The target is the DNA mismatch repair protein MutT from Planctomycetota.

Target sequence: MAAPKPIRRAWKFCPRCGTAVARTGRNPFRCGACGFSHYFAPVAAVGSILTDSAGQVLLLVRAKDPGKGLYGLPGGFVDAGETIEQALRREVLEEIGLQVRSHHYLASFPNEYAWNGFVLPVTDVFFVVEVESFADMRAVDGEITGWKFCRPGRRELNRMAFLSNRLALELYLQQTRAK

Starting nanobody, numbered sequentially along the chain: QVQLQESGGGLVQAGGSLRLSCAASGRISDFKYLGWYRQAPGKEREFVATIIGGDLIHYADSVKGRFTISRDNAKNTVYLQMNSLKPEDTAVYYCAASYSLLGMATGDPGYPGNYWGQGTQVTVSS

Computed backbone of the complex, before any changes:
């Protein structure tokens, strides 16, 4: 199977005037006929590291591709009109039914998201997150098939669906050990 | 189309050092991901070190402080300097490169569009 192509390569016609594009994939896109231009920015996304009272990290089992059956951190894309922090609270609630009590910034990492034969560039922003309680935790809306609280080791890290999630998790683990 | 060739492996005593090299047939400055993995007999392939986006460097916890990844764009070569070697560092070491970040989290050698070398053996005796 061929590697998926950047999403900017899908723009074979100008979206304003319909003129065919001789060379796809330019960023910004610029139409030679009508002058329309568009800048392909990375999608913003959030990810969260939640720990229980024993210091174990919550990993989710992904229900869908990309990465079906692999581990992920709670999170998702930022919607139009949201702050990063609003998206963080929304995604934790939507995926696992939990309310965020507090959060602090950990790091950001580049990511890529494969969809429909194309690749979306993403900037993932990661937080260490404290929730009110884990008591009502549940899989909501079919995005996950299960979860695991663990002290992530080689086996768990090798099963992370996204490199950015793995890097964020490794950074977190390294920082907590240095304390 | 891109070919990677590791060299510099061998037998070394615990506490010793080795420097691995990975020569690429393509321009390494064009890759979003350059890295090293290793695999010991009977174990899964394990992340070791990476350079992402030209200058973001990350190490596995087991090697941080002992190993240094670097590159020479003019020579199209990635290096892994391995100091203070331990018997548990014994493995086949693989160079990896990709124009994307997809599939590099798991280290799956079958993931399409990611390039891997054939590996070089490092053996650390006690």

All structures and effects on binding described here are computed, and are presumably fair estimates, but none has been measured.

The first mutant has arginine in place of Ser100 and methionine in place of Leu101, both in the binder's CDR3 loop. Ser100 only grazes target Glu112, whereas Leu101 rests against target Pro110, Asn111 and Leu163 and makes a backbone hydrogen bond to Glu112. The mutant is predicted to bind far worse than the starting design. It cannot be placed reliably on the target, and either longer side chain might disturb the loop.

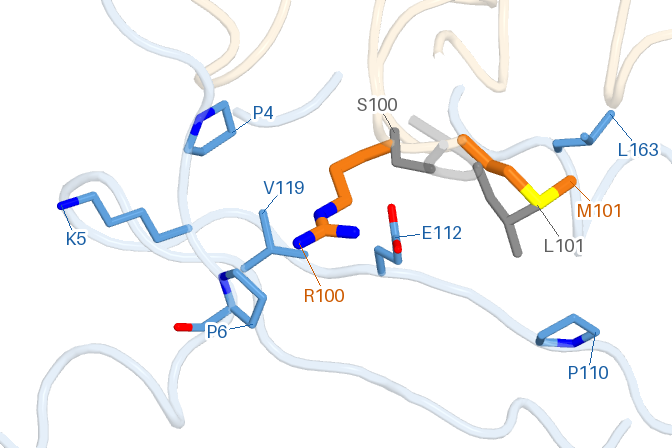
Arg100 and Met101 near target Pro110, Glu112 and Leu163, with old side chains gray, new ones orange and target residues blue. The close-ups each come from a single predicted structure, whose polar contacts are dashed; only those that persist from model to model count as bonds in the text.

Arginine in place of Tyr99 is next combined with serine in place of Leu102. Tyr99 has no lasting contact, while Leu102 lies against target Pro4, Glu112 and Ala114. By the score, this pair is inferior to the start. No dependable binding mode emerges, perhaps because a small polar serine cannot cover the surface that leucine does.

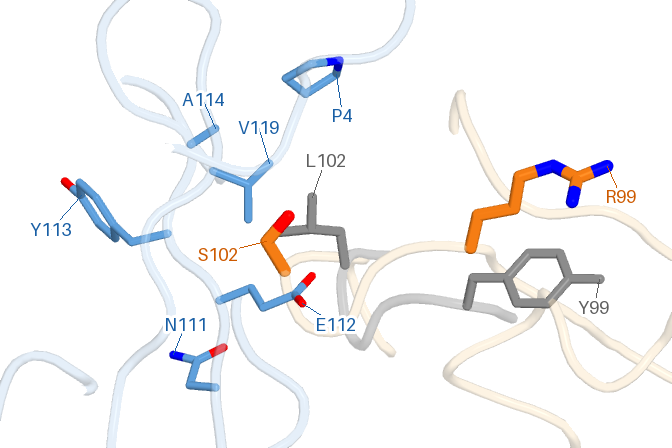
Arg99 and Ser102, with target Pro4, Glu112 and Ala114.

Proline in place of Ser100 and arginine in place of Leu102 alter the light touch on target Glu112 and the contact around Pro4 and Ala114. The model finds this mutant far less likely to bind, and its position is uncertain. Proline may restrict the loop, or arginine may suit the partly nonpolar patch poorly.

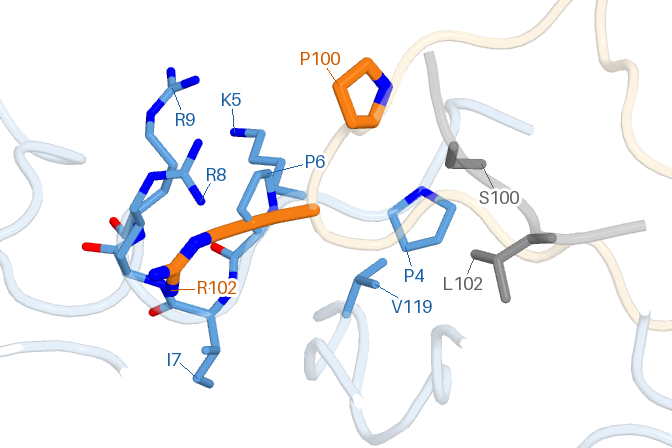
Pro100 and Arg102 laid onto the earlier pose, near target Pro4, Lys5 and Arg8.

In CDR2, methionine in place of His58 removes a ring that touches target Leu167 and Glu170 and hydrogen-bonds to the latter. This mutant is predicted to bind better and becomes the best design so far. Met58 lies against target Phe109 and Leu167, suggesting that nonpolar contact across strand and helix is worth more here than the hydrogen bond.

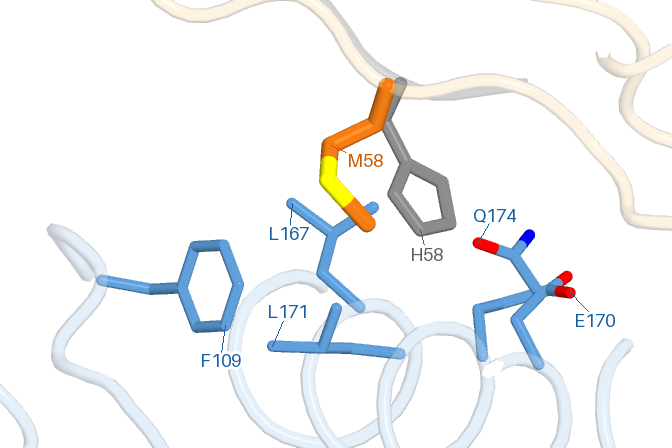
Methionine in place of His58, beside target Phe109, Leu167 and Glu170.

On that background, histidine in place of Met58 comes with leucine in place of Thr106, which contacts target Asn158. The result is far inferior by the score, with no reliable placement. The methionine's contacts are given up, but the starting design has a defined interface with histidine, so the bulkier Leu106 probably contributes.

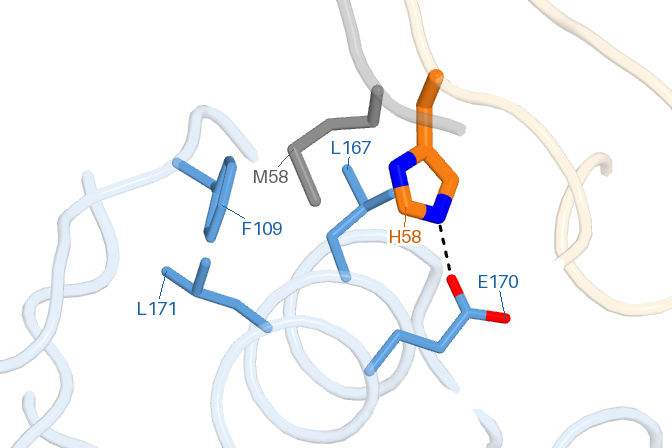
Histidine in place of Met58, with target Phe109, Leu167 and Glu170.

Another mutant carries valine in place of Ala105 and leucine in place of Gly113. Ala105 sits against target Phe162 and Leu163 with a backbone hydrogen bond to Arg166, and Gly113 brushes target Ala3. Predicted binding is far worse, and the complex is poorly defined. Valine may crowd a close approach, although losing glycine's flexibility could also matter.

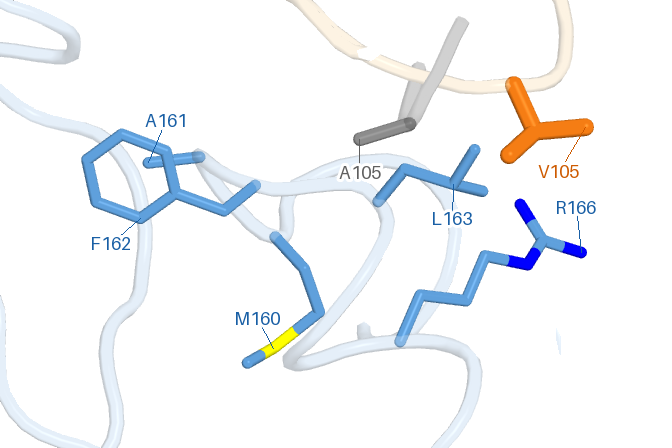
Valine in place of Ala105, near target Phe162, Leu163 and Arg166.

Valine in place of Leu101 shortens, on its own, the residue that meets target Pro110, Asn111, Glu112 and Leu163. By the model, binding becomes far less likely. No trustworthy arrangement is found; valine branches close to the backbone and presumably lacks the reach and shape this site requires.

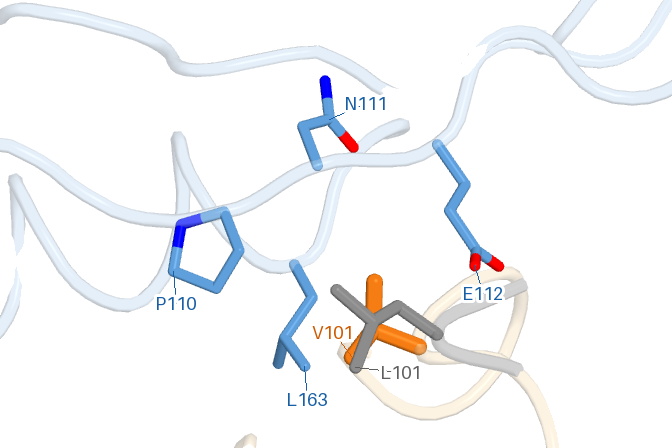
Val101 laid onto the earlier pose, with target Pro110, Asn111, Glu112 and Leu163.

Leucine in place of Ile52 and asparagine in place of Tyr59 both fall in CDR2. Ile52 skims target Pro110, Leu163 and Leu167, and Tyr59 has a backbone hydrogen bond to target Gln174. The pair is superior by the score, and both changes are carried forward. Leu52 settles against Pro110, and Asn59 keeps the backbone bond. In the binder's framework, Phe47 shifts from target Glu170 to Leu167, and Asp61 gains a backbone hydrogen bond to target Glu170. This seating may outweigh a new approach of binder Arg38 to the similarly charged target Arg154.

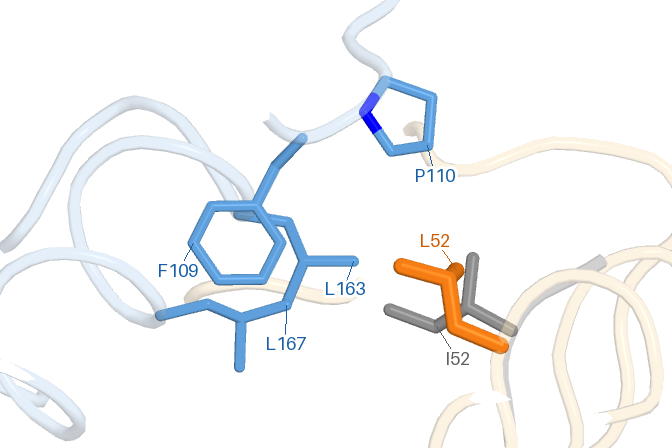
Leucine in place of Ile52, near target Pro110, Leu163 and Leu167.

Tyrosine in place of Lys32, the CDR1 residue that forms a salt bridge with target Glu112, is paired with leucine in place of Ala105, next to target Phe162 and Leu163. This mutant is predicted to bind far worse than the best design so far and has no settled position. Loss of the charge pair and crowding at position 105 are both plausible causes.

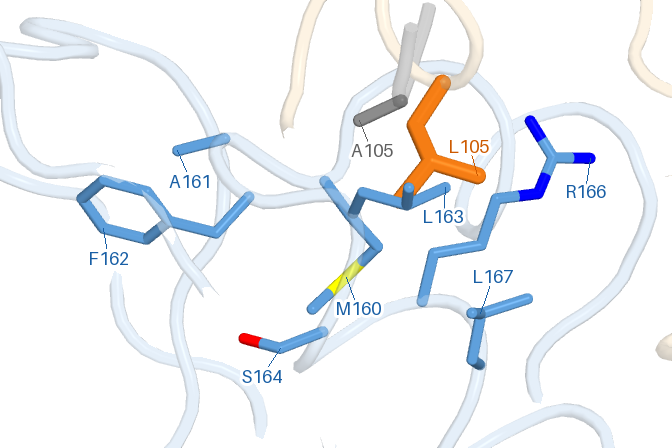
Leu105 laid onto the earlier pose, among target Phe162, Leu163 and Arg166.

Isoleucine in place of Leu52 and histidine in place of Met58 restore the original residues facing target Pro110, Phe109 and Leu167. By the score, the mutant is far inferior. His58 regains its hydrogen bond to target Glu170 but misses Phe109, Ile52 makes only glancing contact, and binder Phe47, Asp61 and Lys64 each lose an interaction. The polar bond again seems a poor substitute for nonpolar fit.

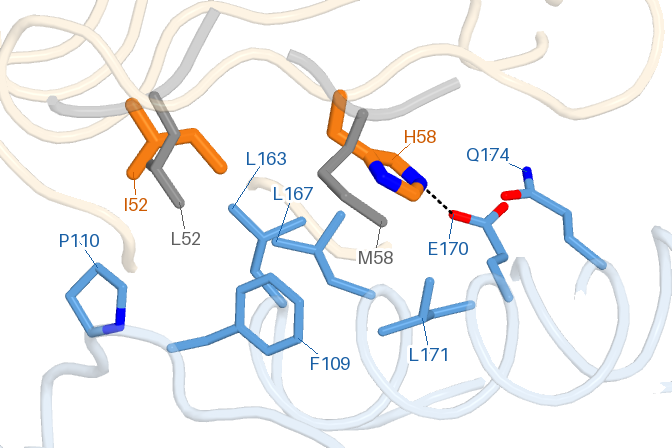
Ile52 and His58, with target Phe109, Pro110, Leu167 and Glu170.

Glutamate in place of Tyr99 puts a charge at a position with no persistent target contact. The model makes this mutant less likely to bind. Glu99 just reaches target Glu112, while binder Leu102 loses target Val119 and binder Pro112 loses target Ala3. Repulsion between the acids, or removal of a ring that supports CDR3, may shift the loop.

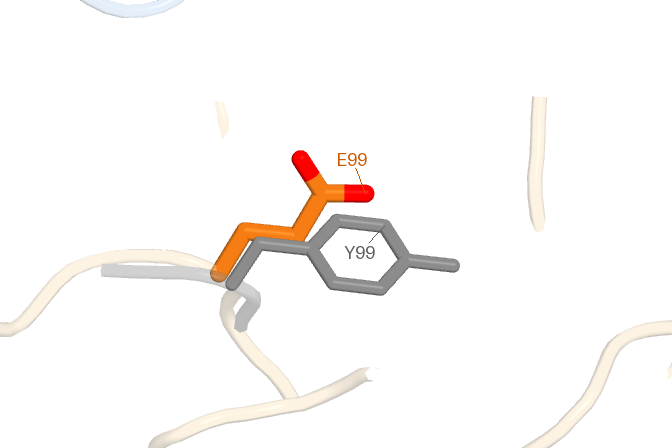
Glutamate in place of Tyr99, with no target residue close enough to draw.

Tyrosine in place of Asn59, whose backbone bond is to target Gln174, accompanies glutamine in place of Asp108, which has no regular partner on the target. Predicted binding is worse. The Gln174 bond persists and binder Thr106 gains contact with target Asn158, but binder Phe47 returns from target Leu167 to Glu170, and binder Asp61 loses its bond to Glu170. This reversal suggests that residue 59 influences how the framework sits, though an effect of Gln108 cannot be excluded.

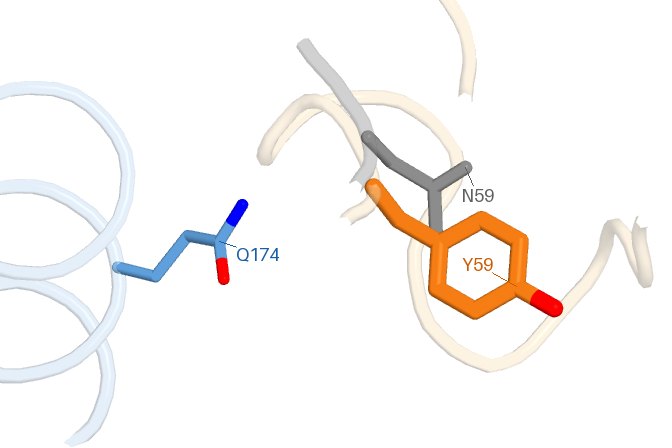
Tyrosine in place of Asn59, beside target Gln174.

With tyrosine in place of Ser100, a large ring replaces a residue that scarcely meets target Glu112. The mutant is far less likely to bind, by the model. Tyr100 reaches target Ala3 and Pro4, but binder Leu102 loses target Pro4 and Val119, and binder Asp61 loses its backbone bond. The ring appears to gain its contacts at its neighbor's expense.

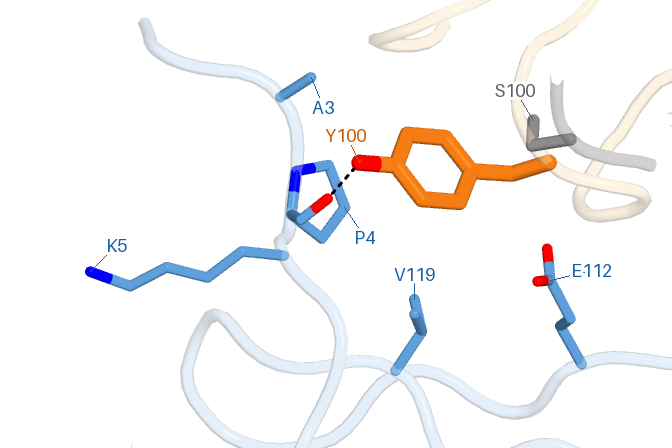
Tyrosine in place of Ser100, near target Ala3, Pro4 and Glu112.

Phenylalanine in place of Met104 changes a side chain that leans on target Leu163. It proves far inferior by the score. Phe104 hardly reaches that leucine, binder Leu101 loses it, and the backbone bond of binder Asp61 disappears. A rigid ring probably fits this space less well than an aliphatic chain.

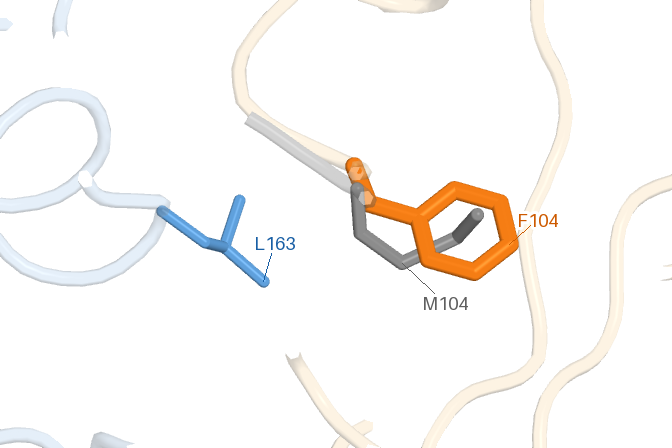
Phenylalanine in place of Met104, beside target Leu163.

Leucine in place of Met104, again at target Leu163, is combined with serine in place of Thr106, which by now only grazes target Asn158 and Met160. The mutant is predicted to bind better and becomes the best design so far. Ser106 rests against Asn158, although Leu104 touches Leu163 only lightly and binder Ala105 loses it. The smaller serine may allow a closer fit, but the two changes cannot be credited separately.

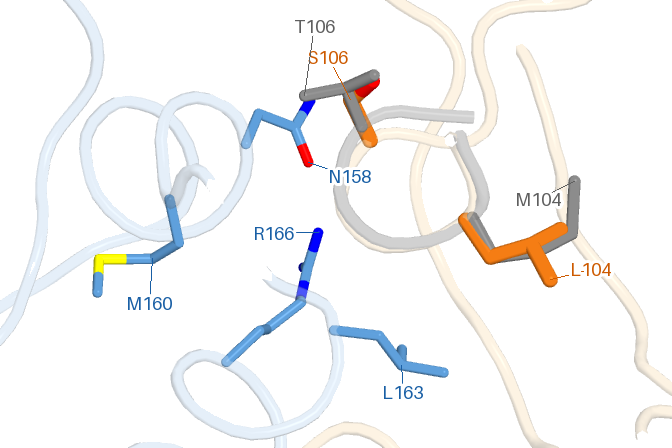
Leu104 and Ser106, with target Asn158, Met160 and Leu163.

Aspartate in place of Gly110 alters a CDR3 position that makes no sustained contact. By the model, binding is far less likely. Asp110 also stays clear of the target, and binder Leu52 gains contact with target Pro110, so the contacts do not explain the result. The loop may need glycine's backbone freedom.

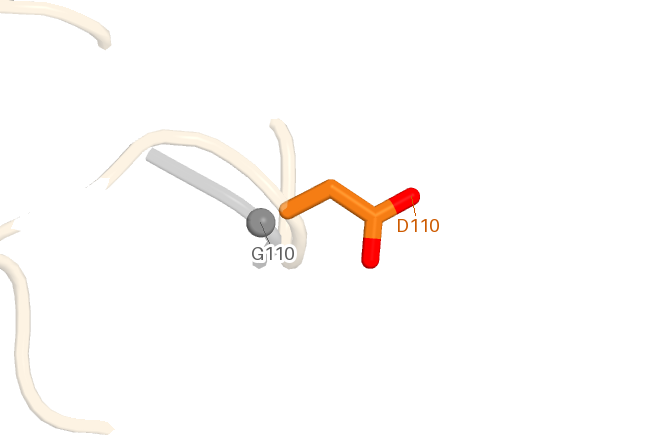
Aspartate in place of Gly110, with no target residue near enough to show.

Aspartate in place of Gly110 is then joined by glutamate in place of Tyr99, which in this background brushes target Glu112. The pair is inferior by the score to the best design so far, though less markedly than Asp110 alone. Neither acid holds a target contact, and binder Leu52 again meets target Pro110, leaving the cause unclear.

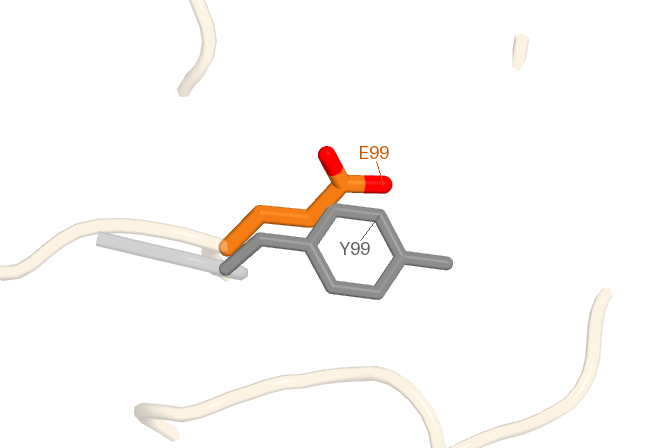
Glutamate in place of Tyr99, with no target residue within drawing range.

Methionine in place of Leu101 is tested singly, where leucine contacts target Pro110, Asn111 and Glu112. This mutant is predicted to bind far worse. Met101 retains those contacts and the backbone bond and adds target Leu163, while binder Leu52 and Ala105 gain target Pro110 and Met160, respectively. The added contacts do not account for the loss; methionine's greater flexibility might.

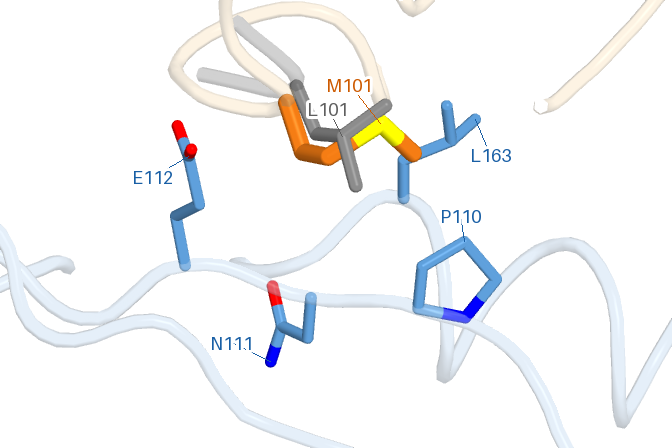
Methionine in place of Leu101, with target Pro110, Asn111, Glu112 and Leu163.

The best design overall carries Leu52, Met58, Asn59, Leu104 and Ser106. It is predicted to bind far better than the start, and its interface is modelled with confidence.

Final sequence: QVQLQESGGGLVQAGGSLRLSCAASGRISDFKYLGWYRQAPGKEREFVATILGGDLIMNADSVKGRFTISRDNAKNTVYLQMNSLKPEDTAVYYCAASYSLLGLASGDPGYPGNYWGQGTQVTVSS

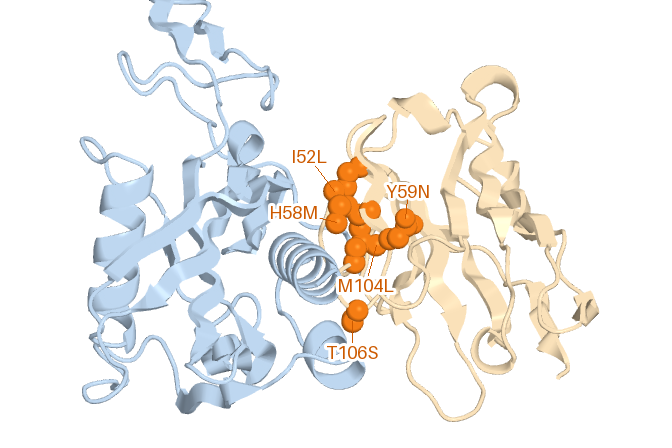
The final complex, with the target pale blue, the binder pale orange and side chains that differ from the start as orange spheres.

The predictions favor a binder that covers target Phe109, Leu163 and Leu167 with nonpolar or aromatic side chains, supplied by Tyr33, Phe47, Leu56 and Met58, with Leu52 and Asn59 favored as a pair. In CDR3 they favor Leu101 against target Pro110 to Glu112, Leu102 against target Pro4 and Ala114, a small Ala105 by target Phe162 and Arg166, and Leu104 together with Ser106, which meets target Asn158. Around these, binder Lys32, Glu44 and Asp61 form salt bridges with target Glu112, Arg159 and Arg177, respectively.

On the binder, the predictions disfavor histidine at 58, valine or methionine at 101, tyrosine at 100, phenylalanine at 104, and acids at 99 or 110. Larger residues at 105 and 106 and polar ones at 102 also look unfavorable, although these appear only alongside other changes.